Student: The target is an NYN domain-containing protein from Streptomyces: MQMADAGRQGTGLNVALIDFNNLDPRAGTRPTIQDSLELISSLVRKVFTPGKPTLPRNAIEVECRIYDGWVDRTGGYMEKYRIANSLLDTLQSLEDGVRIIPRLATSLACNPGAKLTGTYKNGGQKMVDQMLAQDAHFYSEQADYDRILVVANDDDYVPAMIAASMRWGKPIAWIRKRSNTPHDTHFNALSVELLNDPSWL

The starting nanobody is: QVQLVESGGGLVQPGGSLRLSCAASGSISSFYSMGWYRQAPGEQRESVASMYSDGAIYYADSVKGRFTISRDNAKNTVALQMNSLKPEDTAVYYCHARKNTEPRLRRYWGQGTQVTVSS

The two are predicted to dock like this:
Amino acid sequence: MQMADAGRQGTGLNVALIDFNNLDPRAGTRPTIQDSLELISSLVRKVFTPGKPTLPRNAIEVECRIYDGWVDRTGGYMEKYRIANSLLDTLQSLEDGVRIIPRLATSLACNPGAKLTGTYKNGGQKMVDQMLAQDAHFYSEQADYDRILVVANDDDYVPAMIAASMRWGKPIAWIRKRSNTPHDTHFNALSVELLNDPSWL
Amino acid sequence: QVQLVESGGGLVQPGGSLRLSCAASGSISSFYSMGWYRQAPGEQRESVASMYSDGAIYYADSVKGRFTISRDNAKNTVALQMNSLKPEDTAVYYCHARKNTEPRLRRYWGQGTQVTVSS
């Protein structure tokens, strides 16, 4: 039965890499931390539960890493970290066969827990874009992960996405605001799917 | 370091029952999830059942109503009761667990126990 075979996609582990700072809508409305977390949940479920199958899908697990300047120069947590962390449990649920497992990323996925700190104009953590980019490489190598979702608007991610795809070919869905950049054509033959439609964000 | 040891596999006739058990080297309350995967020869490993720390339980569609996952905190084990077994349930069954600690989600596997359902 073709429909039963199609419904077994939820047997794997997946990862979502979310640039939290890139979730701000351009309409001039500043979202709350809760609003941004709800958007993350919506995007993750939209990517991993596409439509209504005639058979229930098997559970899909999504490790959801959320990147921002969570840590100040001294290694202390910013106020926004405390608020976001207190709300993380609201993302966790097993709905429609999708289990979201959220984490506020303060270190590289390959590193045993060392927080990365630095100097930023607002006192927040630097290197956030590079942490996300390096983790995209790390997860692309990991055989246990089926697919990668990236939510990030910055063109600075383009080299990392090209390199990860060339190296390992793991499927990446990259949600970003629509762009007219000539870089988009670099992805035509790669494992990265560009989701540039504003309806995603 | 986490060690998972399965037991209870074997040969059974169609329609029969087996109970698998998984013992963990650390407290099972420390795991984000525990459960069972299976792999038949030449096939990919697939999820069978999972129990999450918040009480959520997942079953694959192919086993719903026939298999029951449970935990025994006193024995520090997770079990899979398998009823109404079919030849297509024949596989190596692996206990798995996840810890959700820094820096990332960790997945642990047991060595597997063979379940064979045949006439």
């Amino acid at each position: 039965m073709q429909m039963a075979d199609a419904g077994r996609q939820g047997t794997g582990l997946n990862v979502a890499l979310i640039d939290f700072n890139n979730l701000d809508p351009r309409a001039g409305t500043r979202p709350t931390i809760q609003d941004s977390l709800e958007l993350i949940s919506s995007l993750v479920r939209k990517v991993f539960t596409p439509g209504k199958p005639t058979l229930p899908r098997n559970a899909i697990e999504v490790e959801c890493r959320i990147y921002d300047g969570w840590v100040d120069r001294t290694g202390g947590y910013m106020e926004k970290y405390r608020i976001a962390n207190s709300l993380l449990d609201t993302l966790q649920s097993l709905e429609d066969g999708v289990r979201i497992i959220p984490r506020l990323a303060t270190s590289l996925a390959c590193n045993p827990g060392a927080k990365l700190t630095g100097t930023y104009k607002n006192g927040g953590q630097k290197m956030v874009d590079q942490m996300l980019a390096q983790d995209a490489h790390f997860y692309s190598e990991q055989a246990d992960y089926d697919r990668i979702l990236v939510v990030a608007n910055d063109d600075d991610y383009v080299p990392a996405m090209i390199a990860a795809s060339m190296r390992w070919g793991k499927p990446i869905a990259w949600i970003r605001k629509r762009s007219n950049t000539p870089h988009d054509t670099h992805f035509n033959a790669l494992s990265v799917e560009l989701l540039n439609d504003p309806s995603w964000l | 370091q986490v060690q998972l040891v399965e037991s209870g596999g074997g040969l059974v006739q169609p329609g029969g029952s087996l109970r698998l058990s998984c013992a963990a080297s650390g407290s099972i309350s420390s795991f984000y999830s525990m459960g069972w995967y299976r792999q038949a020869p030449g096939e990919q490993r697939e999820s069978v059942a999972s129990m999450y720390s918040d009480g959520a339980i997942y079953y694959a569609d192919s086993v719903k109503g026939r298999f029951t996952i449970s935990r025994d905190n006193a024995k520090n084990t997770v079990a899979l009761q398998m009823n109404s077994l079919k030849p297509e349930d024949t596989a190596v069954y692996y206990c798995h667990a996840r810890k959700n600690t820094e820096p990332r989600l960790r997945r642990y596997w047991g060595q597997g126990t063979q379940v064979t359902v045949s006439s």

Tutor: Every structure and outcome here is a computed prediction, untested by experiment.

Student: Numbering sequentially along each chain, rate the binder edit Asn100→Asp as positive, negative or null for affinity.

Tutor: Strongly negative, by prediction. In CDR3, Asn100 hydrogen-bonds to the target's Arg103. Aspartate would seem to suit an arginine, but the variant has no reliable pose to explain the loss.

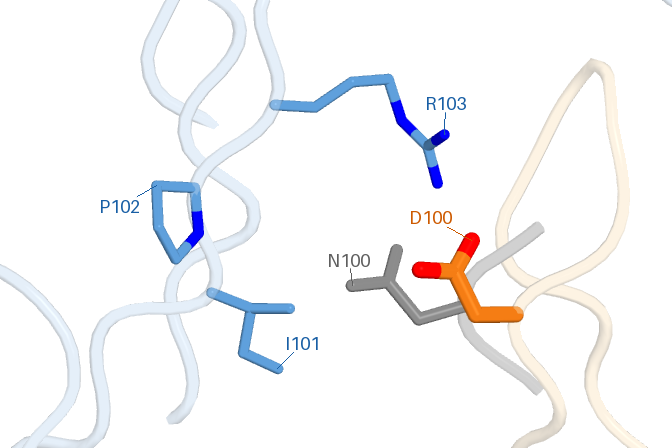
Asn100→Asp is overlaid on the earlier pose near target Ile101 and Arg103, with the old side chain gray, the new orange and target residues blue. Each close-up shows one of several predicted models, with close polar atoms joined by dashes; the description keeps to bonds found in a majority of the models.

Student: Compared with the parent sequence, does Arg104→Tyr improve binding?

Tutor: No, predicted binding declines sharply. This CDR3 arginine touches the target's Ala109 and Phe138 and hydrogen-bonds to the Ala109 backbone. Tyrosine yields no dependable placement, perhaps because its large ring fits poorly.

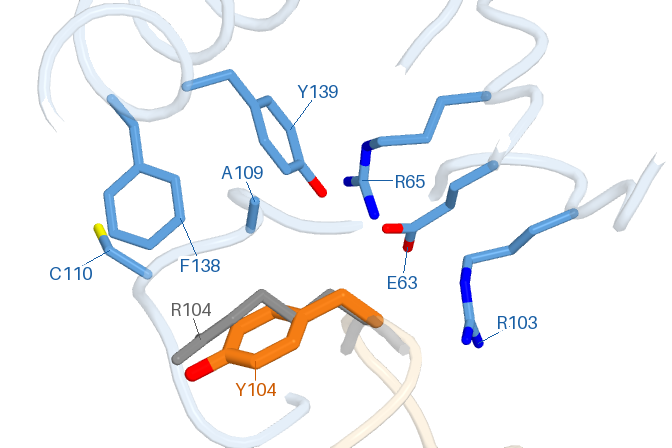
Arg104→Tyr is overlaid on the earlier pose near target Ala109 and Phe138.

Student: Tell me whether Arg98→His, Pro103→Ser and Arg107→Tyr together gain or lose affinity.

Tutor: They lose much predicted affinity. In CDR3, Arg98 forms a salt bridge with target Glu61, Pro103 nestles against target Ala109, Asn111 and Pro112, and Arg107 touches target Leu13. The new pose is uncertain, and no single edit can be blamed.

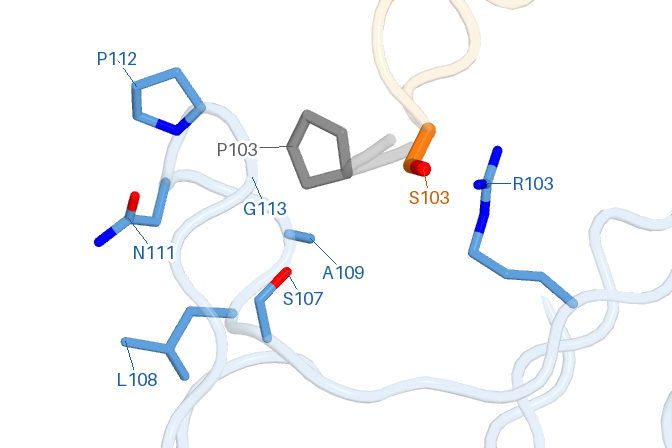
Pro103→Ser is overlaid on the earlier pose near target Ala109, Asn111 and Pro112.

Student: Does the Tyr32→Asn variant bind less well than the parent sequence?

Tutor: Yes, far less well in the prediction. In CDR1, Tyr32 hydrogen-bonds to target Gln92 and Arg99 and leans on target Ile101. The shorter asparagine gives no trustworthy pose and may not sustain those contacts in this background.

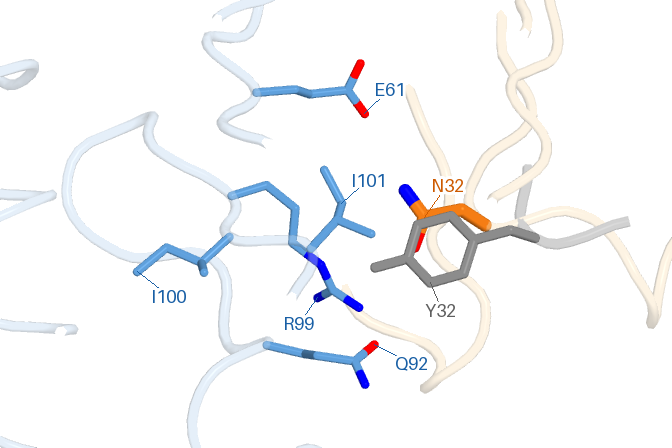
Tyr32→Asn is shown with target Gln92, Arg99 and Ile101.

Student: Does Asn100→Gln make the binder stick better?

Tutor: No, it makes predicted binding much worse. Glutamine keeps the amide but extends it by a carbon, which might disturb the hydrogen bond to target Arg103. No convincing pose emerges to check that.

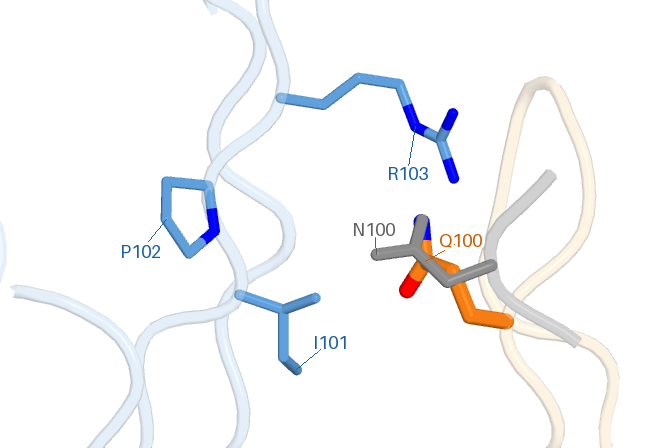
Asn100→Gln is overlaid on the earlier pose near target Ile101 and Arg103.

Student: Rate Tyr32→Asn, Asn100→Asp and Arg104→Pro together for affinity.

Tutor: Positive, by prediction, so this becomes the parent sequence. Pro104 settles against target Phe138, Gln142 and Tyr145, where a compact nonpolar ring plausibly suits the aromatic surface. Asp100 touches target Ile101 and makes a backbone hydrogen bond to target Arg103, while Asn32 has no lasting contact. The binder's Leu105 gains a backbone hydrogen bond to target Tyr145, though its Glu102 loses a salt bridge to target Arg103.

Asn32 and Asp100 each fare badly alone, so context matters. Proline may reshape the loop, but it is never tried by itself.

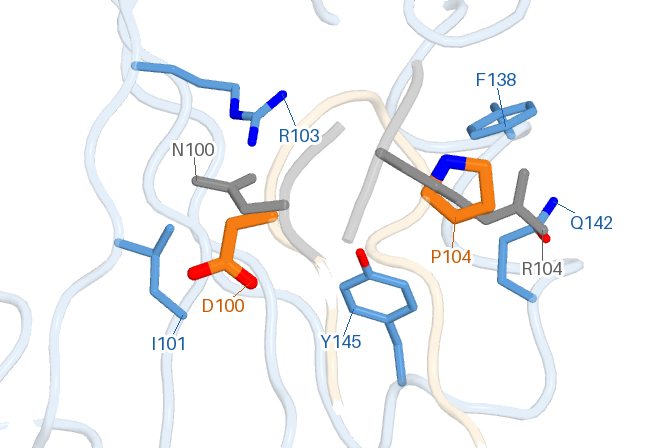
Arg104→Pro and Asn100→Asp are shown with target Arg103, Phe138, Gln142 and Tyr145, the old binder overlaid on the new pose.

Student: Against this new parent sequence, does Tyr52→Ser improve binding?

Tutor: No, predicted binding falls steeply. In CDR2, Tyr52 hydrogen-bonds to target Glu61 and rests against target Arg99. Serine leaves the pose unresolved, and its hydroxyl probably lacks the reach to replace tyrosine's.

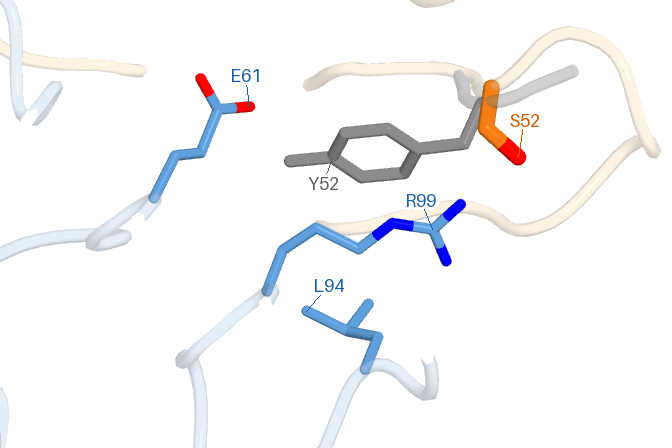
Tyr52→Ser is overlaid on the earlier pose near target Glu61 and Arg99.

Student: Does Arg98→Pro gain or lose affinity?

Tutor: It loses a great deal of predicted affinity. Arg98 pairs with target Glu61 and touches target Ile101, whereas proline makes no lasting contact. The binder's Arg107 takes over the salt bridge, but its Asp100 and Leu105 slip off target Ile101, suggesting that proline distorts CDR3.

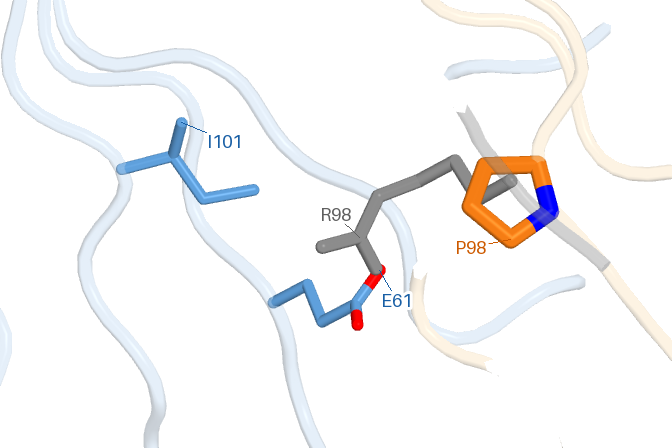
Arg98→Pro is shown with target Glu61 and Ile101.

Student: With Tyr52→Asp, Arg98→Ser and Pro103→Leu, does the binder bind less well?

Tutor: Yes, far less well, as modelled, and with no reliable pose. The edits remove both Tyr52's hydrogen bond and Arg98's salt bridge to target Glu61, and put an acid near it. They also replace the proline against target Ala109 and Pro112, so the effects cannot be separated.

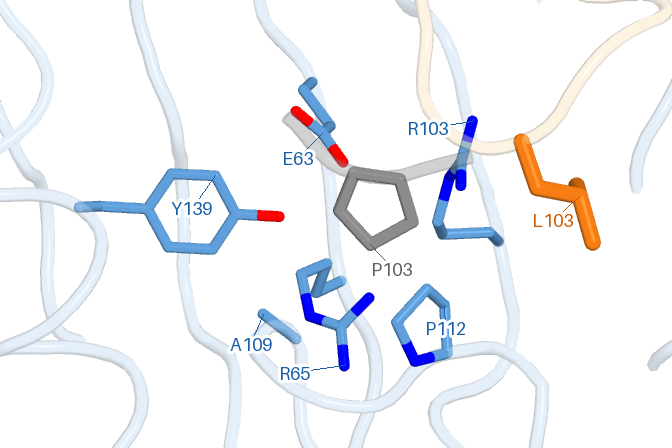
Pro103→Leu is overlaid on the earlier pose near target Ala109 and Pro112.

Student: Do Thr101→Val, Pro104→Trp and Leu105→Pro make it stick better?

Tutor: No, predicted binding is much worse, and the placement is uncertain. In CDR3, Thr101 only grazes target Arg103, but Leu105 sits against target Leu13, Glu63 and Ile101. Proline there removes a backbone hydrogen-bond donor, and tryptophan at 104 may crowd target Phe138 and Tyr145. Any of the edits could contribute.

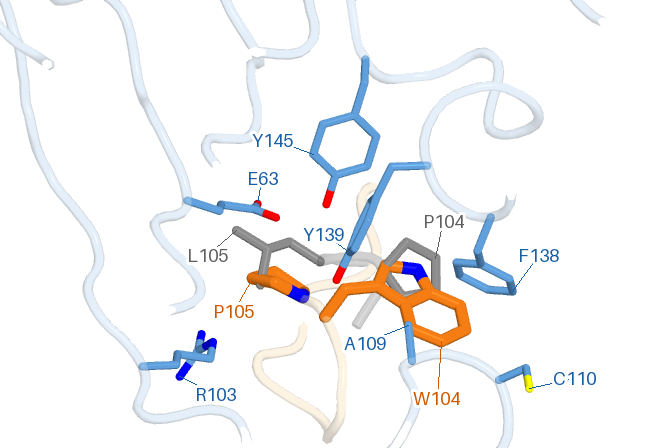
Pro104→Trp and Leu105→Pro are shown with target Glu63, Phe138 and Tyr145.

Student: Rate Leu105→Val for affinity.

Tutor: Negative, by prediction. Valine still touches target Leu13, Glu63 and Ile101, keeps the backbone hydrogen bond to target Tyr145 and adds one to Glu63. The contacts do not explain the decline, though the shorter side chain may fill the space less snugly.

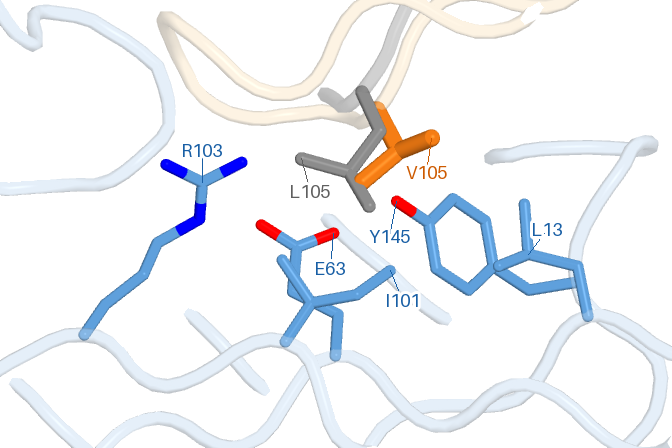
Leu105→Val is shown with target Leu13, Glu63, Ile101 and Tyr145.

Student: Compared with the parent sequence, does Arg98→Leu improve binding?

Tutor: Yes, predicted binding improves, and the edit is kept. Leucine gives up the salt bridge and lies against target Leu13 and Glu61. The binder's Arg107 leaves target Thr11 and Leu13 to pair with Glu61. That charge pairing also appears with proline at 98, so leucine's advantage probably lies in adding nonpolar contact while respecting the loop's shape.

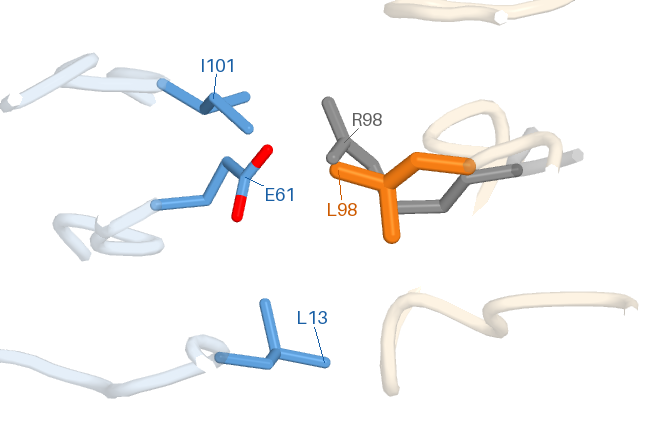
Arg98→Leu is shown with target Leu13, Glu61 and Ile101.

Student: Do Asp54→Gly, Leu98→Lys and Asp100→Ile gain or lose affinity?

Tutor: They lose heavily in predicted affinity. Glycine removes CDR2's salt bridge to target Arg99, lysine brings charge beside target Leu13, and isoleucine replaces a residue whose backbone bonds to target Arg103. With no credible pose, the main cause stays unknown.

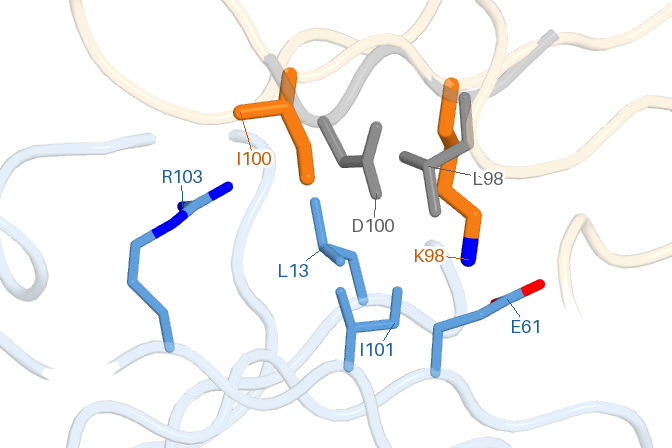
Asp100→Ile and Leu98→Lys are overlaid on the earlier pose near target Leu13, Glu61 and Arg103.

Student: Does the Tyr58→Asp variant bind less well?

Tutor: Yes, it is predicted to bind less well. This CDR2 ring covers target Ala59 and Gly97, whereas aspartate touches target Leu94 instead, and the binder's Tyr52 loses its hydrogen bond to target Glu61. A small charged group seems ill-suited to this largely nonpolar patch.

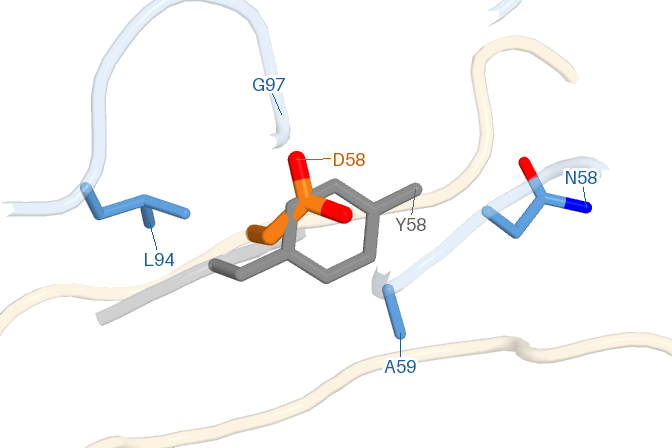
Tyr58→Asp is shown with target Ala59, Leu94 and Gly97.

Student: Do Tyr52→Leu, Ile57→Phe and Pro103→Glu make it stick better?

Tutor: No, predicted binding is worse, and the pose moves. Leu52 cannot hydrogen-bond to target Glu61, and Phe57 in CDR2 only brushes target Leu94, as isoleucine does. Glu103 gains a salt bridge to target Arg65 but sits near the like-charged target Glu63. The binder's Asp54 also loses its salt bridge to target Arg99. No edit is isolated here.

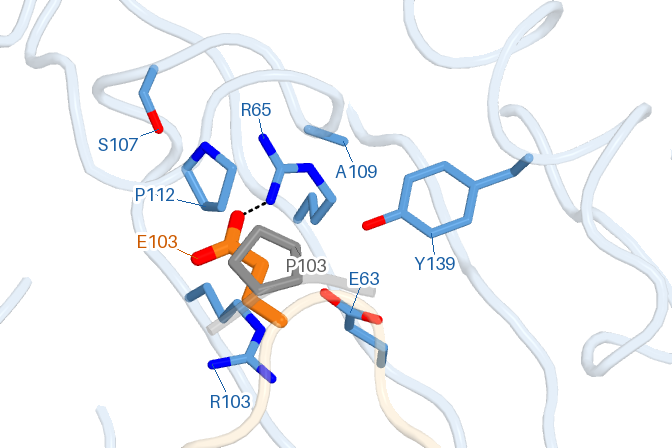
Pro103→Glu is shown with target Glu63, Arg65, Arg103 and Pro112.

Student: Rate Pro103→Ile for affinity.

Tutor: Null, most likely: predicted affinity is about the same, and the parent sequence stays. Isoleucine keeps proline's contacts with target Ala109 and Pro112 and also touches target Arg103. Nonpolar contact may matter more here than the ring itself.

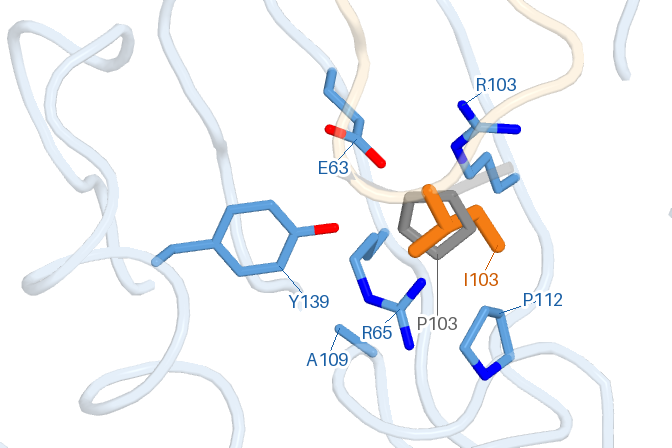
Pro103→Ile is shown with target Arg103, Ala109 and Pro112.

Student: Compared with the parent sequence, does Ser33→Ala improve binding?

Tutor: Yes, predicted binding improves, and the edit is carried forward. This CDR1 serine only skims target Glu61, and alanine makes no persistent contact. Elsewhere, the binder's Ser53 gains a hydrogen bond to target Arg99, and its Tyr58 gains one to the target's Arg57 backbone. The benefit looks indirect, perhaps from the loops settling differently.

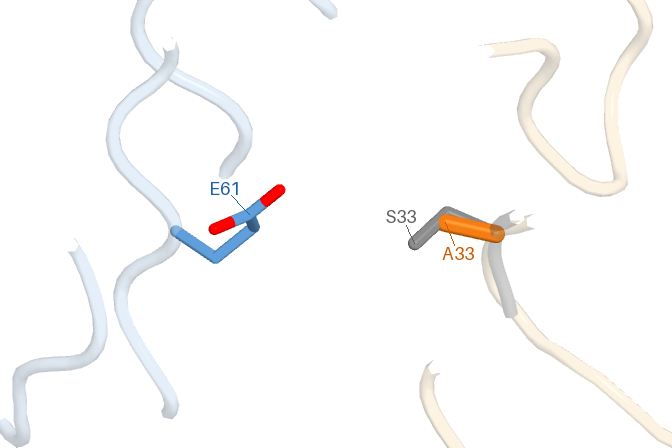
Ser33→Ala is shown with target Glu61.

Student: Do Asp54→Ser, Ile57→Glu and Leu98→Gln gain or lose affinity?

Tutor: They lose much predicted affinity and give no dependable pose. Serine cannot keep the salt bridge to target Arg99, glutamate adds charge near target Leu94, and glutamine puts a polar group by target Leu13. Their separate costs are unknown.

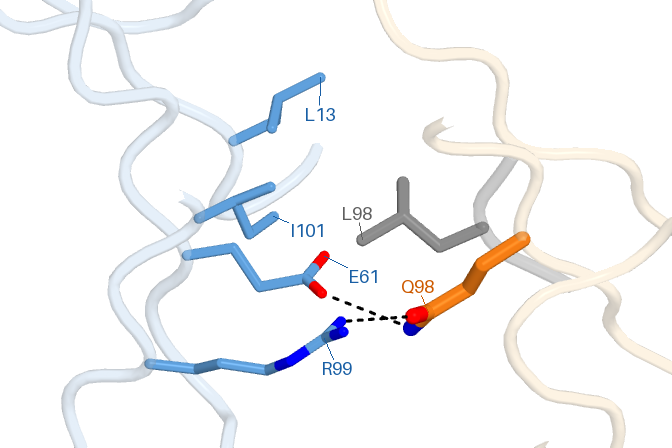
Leu98→Gln is shown with target Leu13, Glu61 and Ile101.

Student: Which design is best overall?

Tutor: The one carrying Tyr32→Asn, Ser33→Ala, Arg98→Leu, Asn100→Asp and Arg104→Pro, predicted to bind far better than the start, with a confidently modelled interface: QVQLVESGGGLVQPGGSLRLSCAASGSISSFNAMGWYRQAPGEQRESVASMYSDGAIYYADSVKGRFTISRDNAKNTVALQMNSLKPEDTAVYYCHALKDTEPPLRRYWGQGTQVTVSS

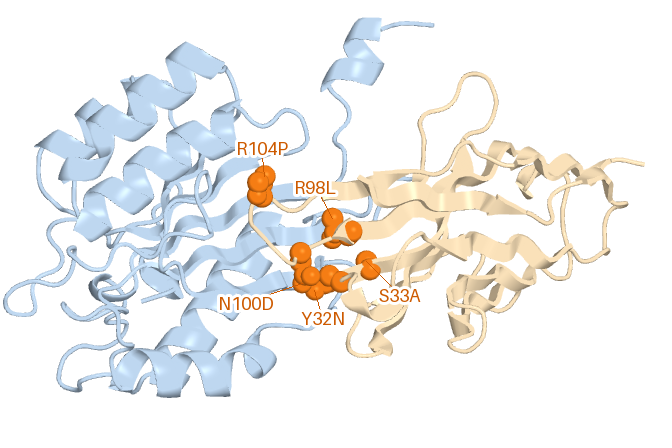
The final complex shows the target in pale blue, the binder in pale orange and the changed side chains as orange spheres.

Student: What does this target want from a binder?

Tutor: The predictions favor nonpolar side chains in CDR3: leucines at 98 and 105 against target Leu13, proline or isoleucine at 103 against target Ala109 and Pro112, and proline at 104 against target Phe138, Tyr139 and Tyr145. This loop's backbone hydrogen-bonds to target Glu63, Arg103 and Tyr145.

Target Glu61 and Arg99 call for polar partners. The binder's Tyr52 and Arg107 engage Glu61, while its Ser53, Asp54 and, in the final model, Asn32 engage Arg99. The binder's Tyr58 covers target Ala59 and Gly97, and alanine is preferred to serine at binder position 33.

The predictions discourage shrinking the binder's Tyr52, Tyr58 or Leu105, placing proline at 98, or putting a large aromatic at 104. Losing Asp54 also looks risky, though it only occurs alongside other edits. Asn32 and Asp100 are favored only together with Pro104, so each edit needs judging in the sequence that carries it.